The target is a CsbD family protein from Ferrovibrio, and the sequence used here may be just one domain of it. The binder is a nanobody (VHH), and both chains are numbered sequentially as shown.

Target sequence: MFSDRVETRATPPSWDRIERDWEHYAESVRERWGHLTDNDIAVIDGDRRLLVGKIQERYGIITDQAERQVEDWLQETSRTDHH

Starting nanobody: QVQLVESGGGLVQVGGSLRLSCVVSGSIDGIGLMGWYRQAPGKRREMVADITINGITKYAGSVKGRFTISRDNAKKTSYLQMNNVKPEDTGVYYCRLMGWGDYWGQGTQVTVSS

This is the structural model for those sequences.
């Protein structure tokens, strides 16, 4: 989508921040990756490598593809956190 | 370049059946999650069904038992079989592919008439 709204230069949250506030970020993770179970979410506990691994496991995709999806999620999350 | 082309939409009577298809065209290496979303007038777009490359499915509660998603990986195609349709199934149905990127079709109208 091409928008004439000026894109804000929001910095993605650090993984330290994601880990500390995992309950907040986990909601958007559930929305994006509906195949992750509640137990998966708990095990991830804000750890980037565990998130990538669970996406790979549940979606049957290779690591690089899962990492690309997580990077895209980080960009979307920095936009919504900019409030 | 990746394109998603939906087909099979149209008018269907309450209790009837309709089959939607979505073909992925263009050069793509590794097709990930394929799914169907819908949007009724005045409502938010909602997930209907999706299917992983390994064939694991997930359905919205409102369509479970009535709709079936499937895929043919060789043809790069997903199918949504809609059975026992209800008036609340009316809307624009969008094909989605979540792989290396997040891709959407342009949508196909499904109208359930009483």
């Amino acid at each position: 989508m091409f928008s004439d709204r000026v894109e804000t230069r929001a910095t993605p949250p650090s993984w330290d921040r994601i880990e500390r506030d995992w309950e907040h970020y986990a909601e958007s993770v559930r929305e994006r990756w509906g195949h992750l179970t509640d137990n998966d979410i708990a095990v991830i506990d804000g750890d980037r490598r565990l998130l990538v691994g669970k996406i790979q496991e549940r979606y049957g995709i290779i690591t690089d593809q899962a990492e690309r999806q997580v990077e895209d999620w980080l960009q979307e999350t920095s936009r919504t956190d900019h409030h | 370049q990746v394109q998603l082309v939906e087909s099979g939409g149209g008018l269907v009577q309450v209790g009837g059946s309709l089959r939607l298809s979505c073909v992925v065209s263009g050069s793509i290496d590794g097709i990930g999650l394929m799914g169907w979303y819908r949007q009724a007038p005045g409502k938010r777009r909602e997930m209907v069904a999706d299917i992983t490359i390994n064939g694991i499915t997930k359905y919205a509660g409102s369509v479970k038992g009535r709709f079936t998603i499937s895929r043919d990986n060789a043809k790069k195609t997903s199918y949504l079989q809609m059975n026992n349709v209800k008036p609340e199934d009316t809307g624009v149905y969008y094909c989605r592919l979540m792989g290396w990127g997040d891709y959407w079709g342009q949508g196909t109208q499904v109208t359930v008439s009483s």

The site on the target combines helical residues (Arg32, Glu57 to Tyr59, Asp64, Gln65, Arg68 and Gln69) with two loop segments, Gly34 to His35 and Gly60 to Ile62. In the starting design, CDR1 meets the target's Tyr59 and Gln65, CDR2 lies against Gly34, His35, Tyr59 and Gly60, and CDR3 reaches Ile62, Asp64, Gln65 and Gln69.

Nothing here has been assayed: every structure and every effect on binding is a model's prediction. Each trial makes one or two swaps in the current lead, the best design so far, and is compared with it.

## Trial 1: G99L

The binder's Gly99, in CDR3, makes a backbone hydrogen bond to the target's Gln69. With leucine in its place, predicted binding is weaker, and the starting design remains the current lead.

Leu99 keeps that bond and adds packing on the target's Gln65, while the binder's Met98 gains contact with Tyr59. However, the binder's Trp100 loses the target's Ile62, and its Ile56 loses His35. A side chain at this position may shift the nanobody enough to cost more than it adds.

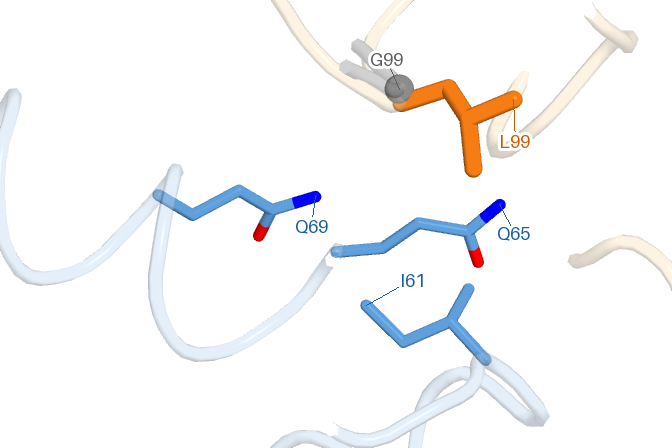
The G99L swap with target residues Ile61, Gln65 and Gln69, drawn like all the close-ups with the old side chain gray, the new one orange and the target's residues blue. The close-ups each come from a single predicted structure, whose polar contacts are dashed; the text goes by what most predictions agree on, which may be fewer bonds.

## Trial 2: I56T/M98V

The binder's Ile56, in CDR2, packs on the target's His35, and its Met98, in CDR3, packs on Gln69. Swapping both makes the design rank far worse.

The model finds no reliable pose, so there are no new contacts to read. Threonine is more polar than isoleucine and valine has less reach than methionine, but the loss cannot be assigned to either swap.

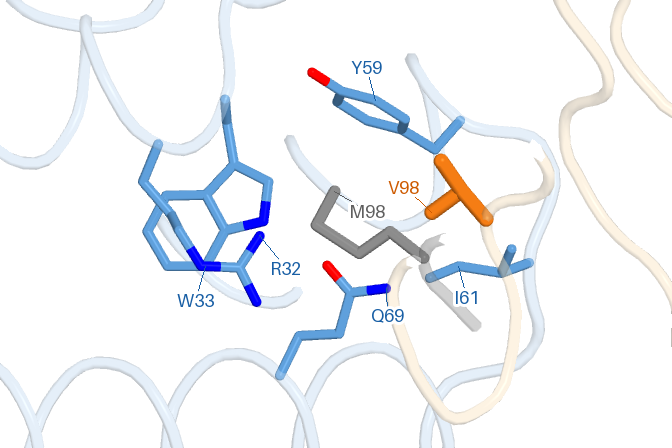
The M98V swap with target residues Arg32, Trp33, Tyr59, Ile61 and Gln69.

## Trial 3: W100Y

Trp100 in the binder's CDR3 rests on the target's Ile62, Asp64 and Gln65. When it becomes tyrosine, computed binding goes down sharply.

The variant cannot be placed on the target with confidence. Tyrosine is still aromatic, but its single ring probably covers this patch less well than tryptophan's broad indole.

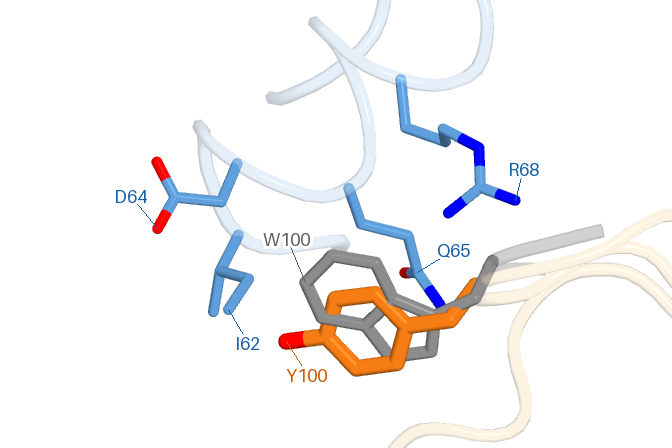
The W100Y variant laid onto the earlier design's pose, with target residues Ile62, Asp64, Gln65 and Arg68.

## Trial 4: K58M

The binder's Lys58, in CDR2, lies against Gly34 and His35 in a target loop. The methionine variant is far inferior by the score.

No dependable pose emerges. Methionine offers a similarly long, flexible chain without the charged tip, which suggests that lysine contributes more than packing.

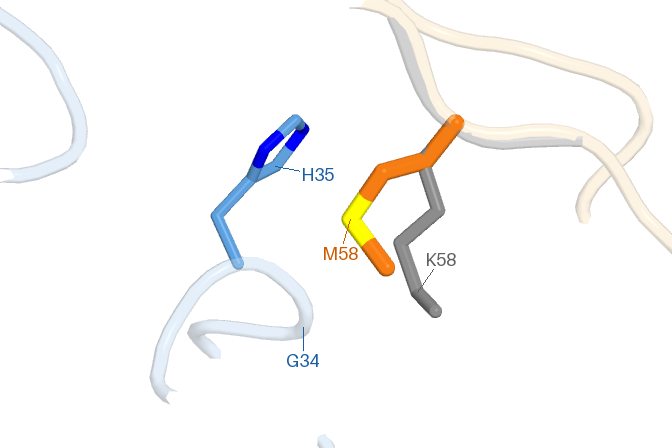
The K58M variant laid onto the earlier design's pose, with target residues Gly34 and His35.

## Trial 5: M98D

Met98 in the binder's CDR3 packs on the target's Gln69. With aspartate here, the modelled interface improves, and M98D is carried forward in the current lead.

Asp98 forms a salt bridge with the target's Arg32, while the binder's Gly99 gives up its backbone hydrogen bond to Gln69. Pairing a carboxylate with the positive arginine appears to be worth more than that bond and the methionine's packing together.

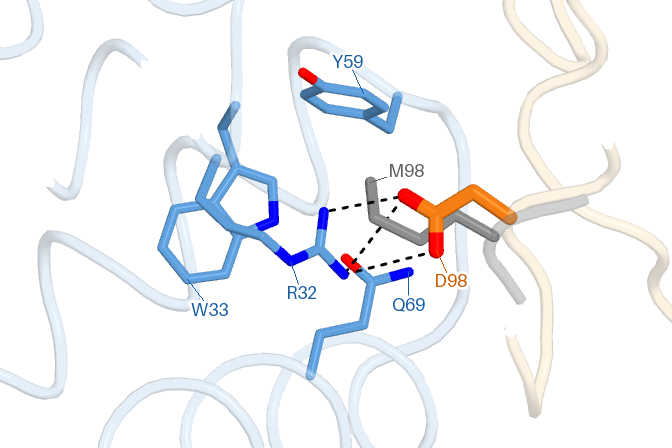
The M98D swap with target residues Arg32, Trp33, Tyr59 and Gln69.

## Trial 6: T52Q

The binder's Thr52, in CDR2, touches both His35 and Tyr59 of the target. Lengthening it to glutamine leaves predicted binding much weaker.

Gln52 hydrogen-bonds to the backbone of the target's Arg58 and packs on Tyr59 and Gly60, but no longer on His35. Elsewhere in the binder, Asp50 gains packing on His35 and Asp98 a hydrogen bond to Gln69, while Lys58 loses Gly34 and Arg96 comes close to the target's like-charged Arg32. The longer side chain may push the interface into a poorer arrangement that the new bonds cannot offset.

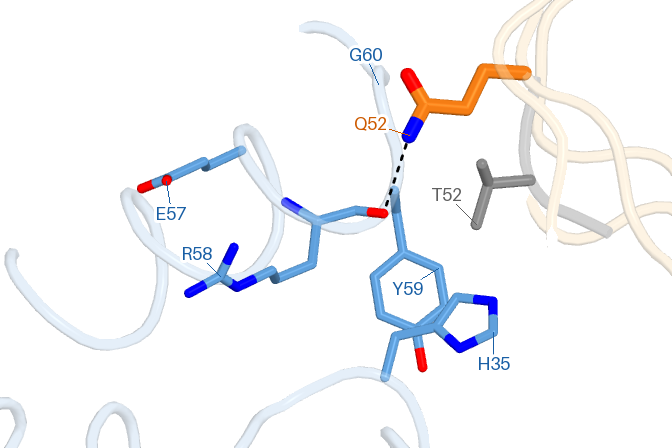
The T52Q swap with target residues His35, Glu57, Arg58, Tyr59 and Gly60.

## Trial 7: L33V

Leu33 in the binder's CDR1 packs on the target's Tyr59. The design ranks far worse with valine in that position.

Its placement on the target becomes uncertain. Valine is also hydrophobic, but it is shorter and branches next to the backbone, so it may not meet the tyrosine ring as leucine does.

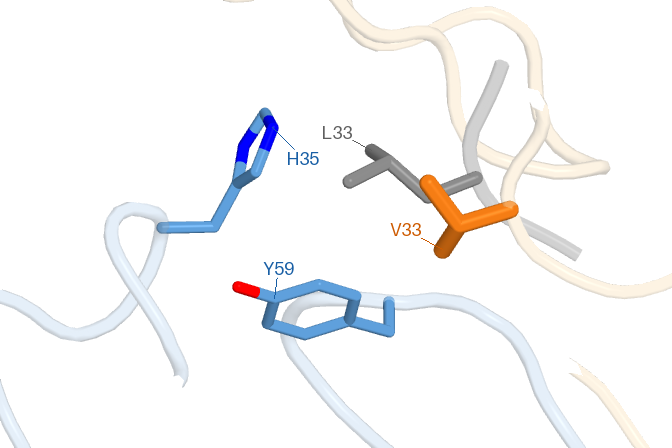
The L33V swap with target residues His35 and Tyr59.

## Trial 8: L33A

The binder's Leu33, lying against the target's Tyr59, is now trimmed to alanine. Computed binding goes down steeply.

Ala33 still touches Tyr59, but the binder's Lys58 loses His35 and its Arg96 sits near the target's Arg32, where the charges can repel. A methyl group probably fills too little of leucine's space to hold the surrounding contacts in position.

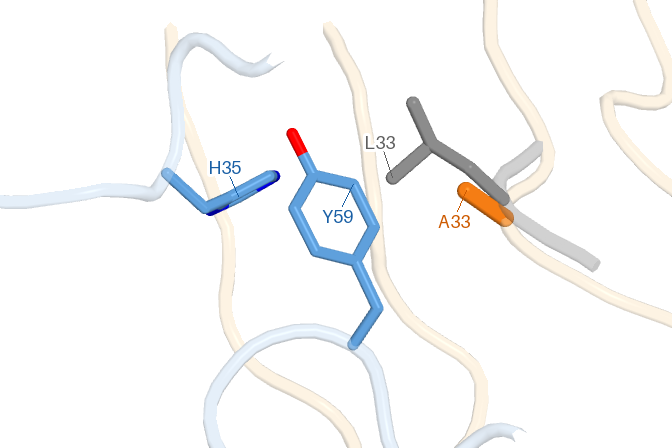
The L33A swap with target residues His35 and Tyr59.

## Trial 9: K58N/D98L

In the current lead, the binder's Lys58 packs on the target's Gly34 and His35, and its Asp98 pairs with Arg32. Together these swaps make the modelled interface deteriorate.

Asn58 hydrogen-bonds to the backbone of the target's Gly34 and stays against His35. Leu98 packs on Gln69, and the binder's Gly99 regains its backbone bond to that residue. The salt bridge is gone, however, and the binder's Arg96 lies close to the target's Arg32. Less favorable electrostatics is a plausible cause, though the two swaps cannot be separated.

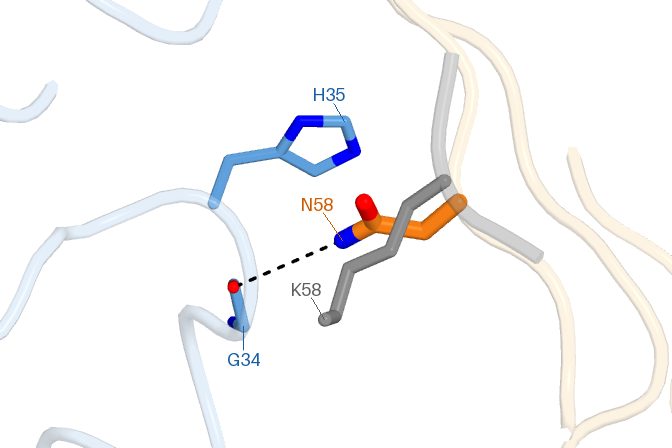
The K58N swap with target residues Gly34 and His35.

## Trial 10: G32R

The binder's Gly32, in CDR1, only grazes the target's Gln65. Putting arginine there gives a design that is far inferior by the score.

The model cannot settle on a pose. A long, positive side chain may simply not fit here, or the loop may need a backbone shape that glycine adopts most easily.

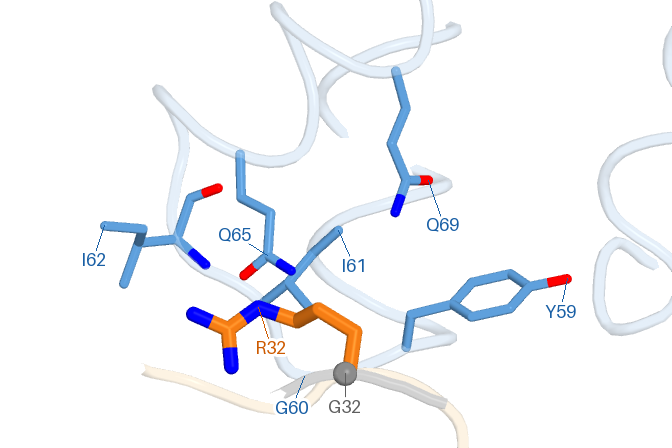
The G32R variant laid onto the earlier design's pose, with target residues Tyr59, Gly60, Ile61, Ile62, Gln65 and Gln69.

## Trial 11: I56Q/W100L

The binder's Ile56 packs on the target's His35, and in the current lead its Trp100 spans Ile62, Asp64, Gln65 and Arg68. With both swapped, predicted binding is far weaker.

Gln56 only brushes the target's His35 and Arg58. Leu100 keeps Gln65 and Arg68 but loses Ile62 and Asp64. Packing thins in both places, so either swap could be responsible, although the earlier W100Y result makes losing the indole a likely contributor.

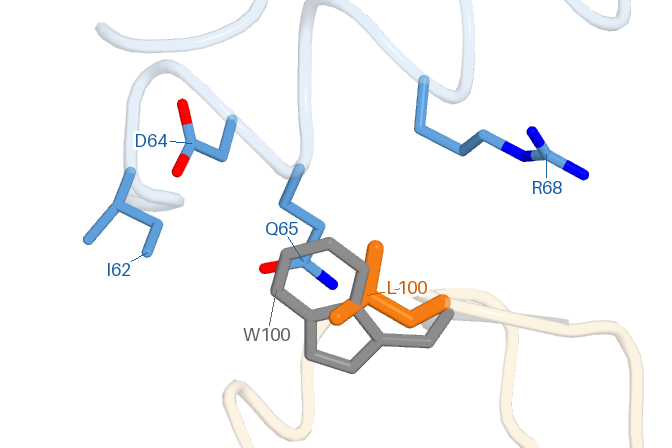
The W100L swap with target residues Ile62, Asp64, Gln65 and Arg68.

## Trial 12: D50Q

Asp50 in the binder's CDR2 makes a hydrogen bond to the target's His35. On changing it to glutamine, the design ranks much worse.

No trustworthy pose is found. Glutamine can form hydrogen bonds too, but it is longer and neutral, so the histidine may need the short reach or the charge of aspartate.

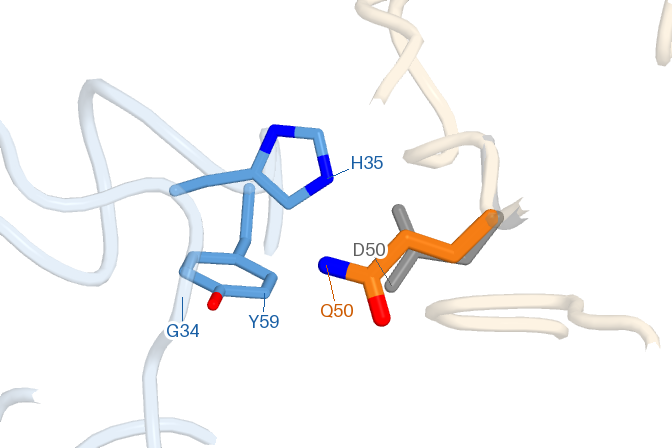
The D50Q variant laid onto the earlier design's pose, with target residues Gly34, His35 and Tyr59.

## Trial 13: K58M

This swap returns, now in a binder carrying Asp98, where Lys58 still lies against the target's Gly34 and His35. Computed binding again goes down by a wide margin.

This time there is a pose, and Met58 packs on the same target residues as lysine. The contacts therefore do not explain the drop. Losing the positive charge might, but that remains an inference.

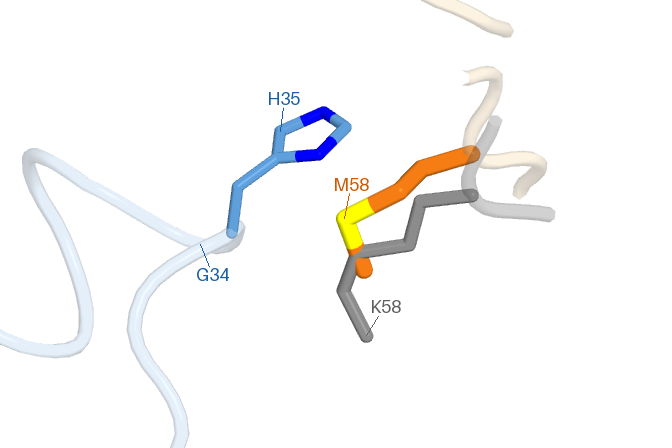
The K58M swap with target residues Gly34 and His35.

## Trial 14: W100K

The binder's Trp100 covers the target's Ile62, Asp64, Gln65 and Arg68. With lysine instead, the modelled interface deteriorates severely.

The nanobody has no well-defined position on the target. Lysine could in principle pair with Asp64, but it would also be near the positive Arg68, and it lacks the wide, flat face that this patch seems to favor.

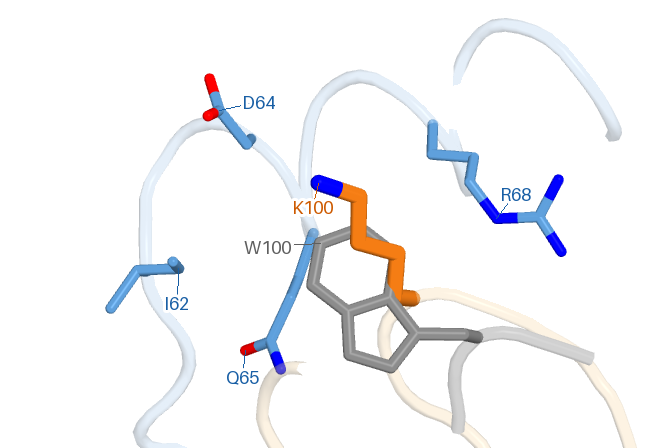
The W100K swap with target residues Ile62, Asp64, Gln65 and Arg68.

## Trial 15: L33F

The binder's Leu33, which packs on the target's Tyr59, becomes the larger phenylalanine. Predicted binding is much weaker.

The pose is too uncertain to show whether the rings meet. Since smaller side chains also do poorly, this position probably depends on leucine's particular size and shape more than on hydrophobicity alone.

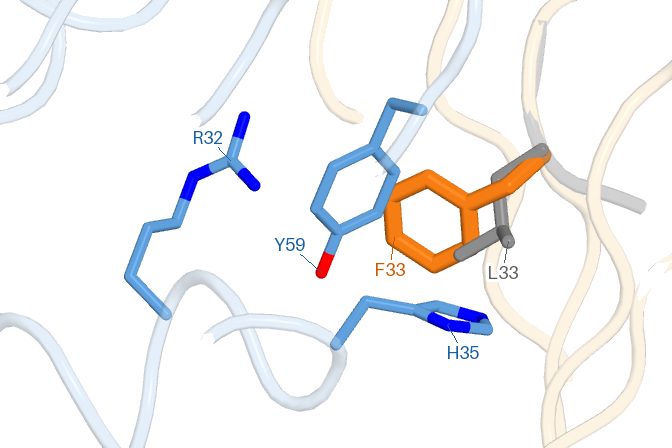
The L33F swap with target residues Arg32, His35 and Tyr59.

## Trial 16: I31G/I56V

The binder's Ile31, in CDR1, has no consistent contact with the target, while its Ile56 packs on His35. The double swap is superior by the score, and both changes are carried forward.

Gly31 lightly touches the target's Gln65, and Val56 preserves the packing on His35. These small differences do not explain the gain. Glycine may let CDR1 settle more comfortably, and valine keeps a branched, nonpolar surface against the histidine, but neither swap is tested alone.

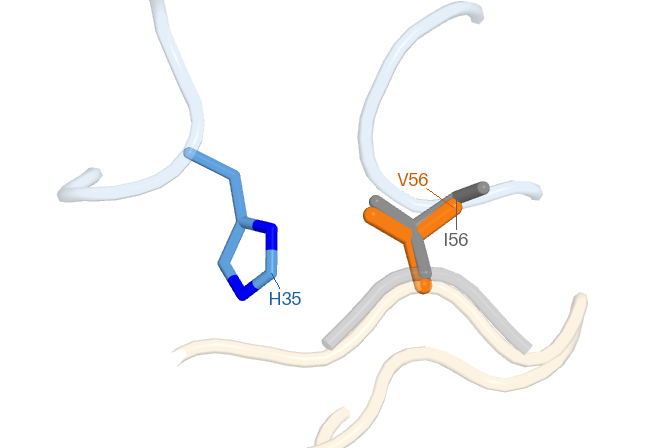
The I56V swap with target residue His35.

## The final design

The best design overall carries I31G/I56V/M98D. It ranks better than the starting nanobody, and its predicted interface is of moderate confidence.

Final nanobody: QVQLVESGGGLVQVGGSLRLSCVVSGSIDGGGLMGWYRQAPGKRREMVADITINGVTKYAGSVKGRFTISRDNAKKTSYLQMNNVKPEDTGVYYCRLDGWGDYWGQGTQVTVSS

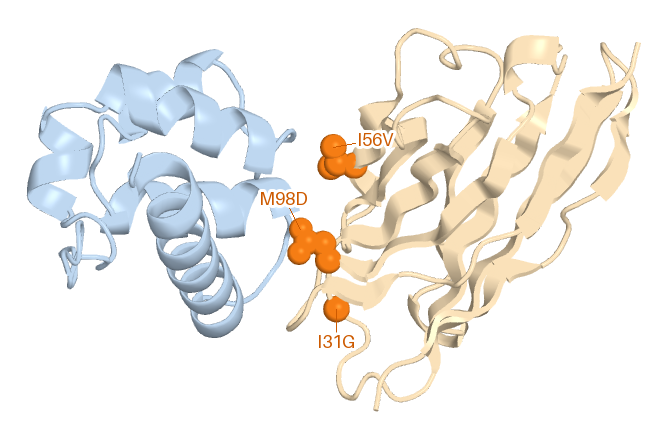
The whole final complex, with the target in pale blue, the binder in pale orange and the side chains that differ from the start as orange spheres.

## What this target wants from a binder

Around the target's His35, the predictions favor a close-fitting CDR2. Asp50 supplies a hydrogen bond, compact Thr52 spans His35 and Tyr59, Val56 adds nonpolar packing, and Lys58 lies along Gly34 and His35. The binder's Ile53 also packs on the target's Gly60, but is never varied. In CDR1, the target's Tyr59 is best served by leucine at position 33, ahead of alanine, valine and phenylalanine.

In CDR3, the predictions favor aspartate at position 98 to pair with the target's Arg32, the only gain traced to a single swap. They also favor the broad ring of Trp100 across the target's Ile62, Asp64, Gln65 and Arg68.

The models argue against bulky replacements for the binder's Gly32 and Gly99, glutamine at 50 or 52, methionine at 58 and smaller side chains at 100. Poses that bring the binder's Arg96 near the target's Arg32 also deserve caution, since that approach recurs in designs that rank worse. Gly31 and Val56 are supported only as a pair.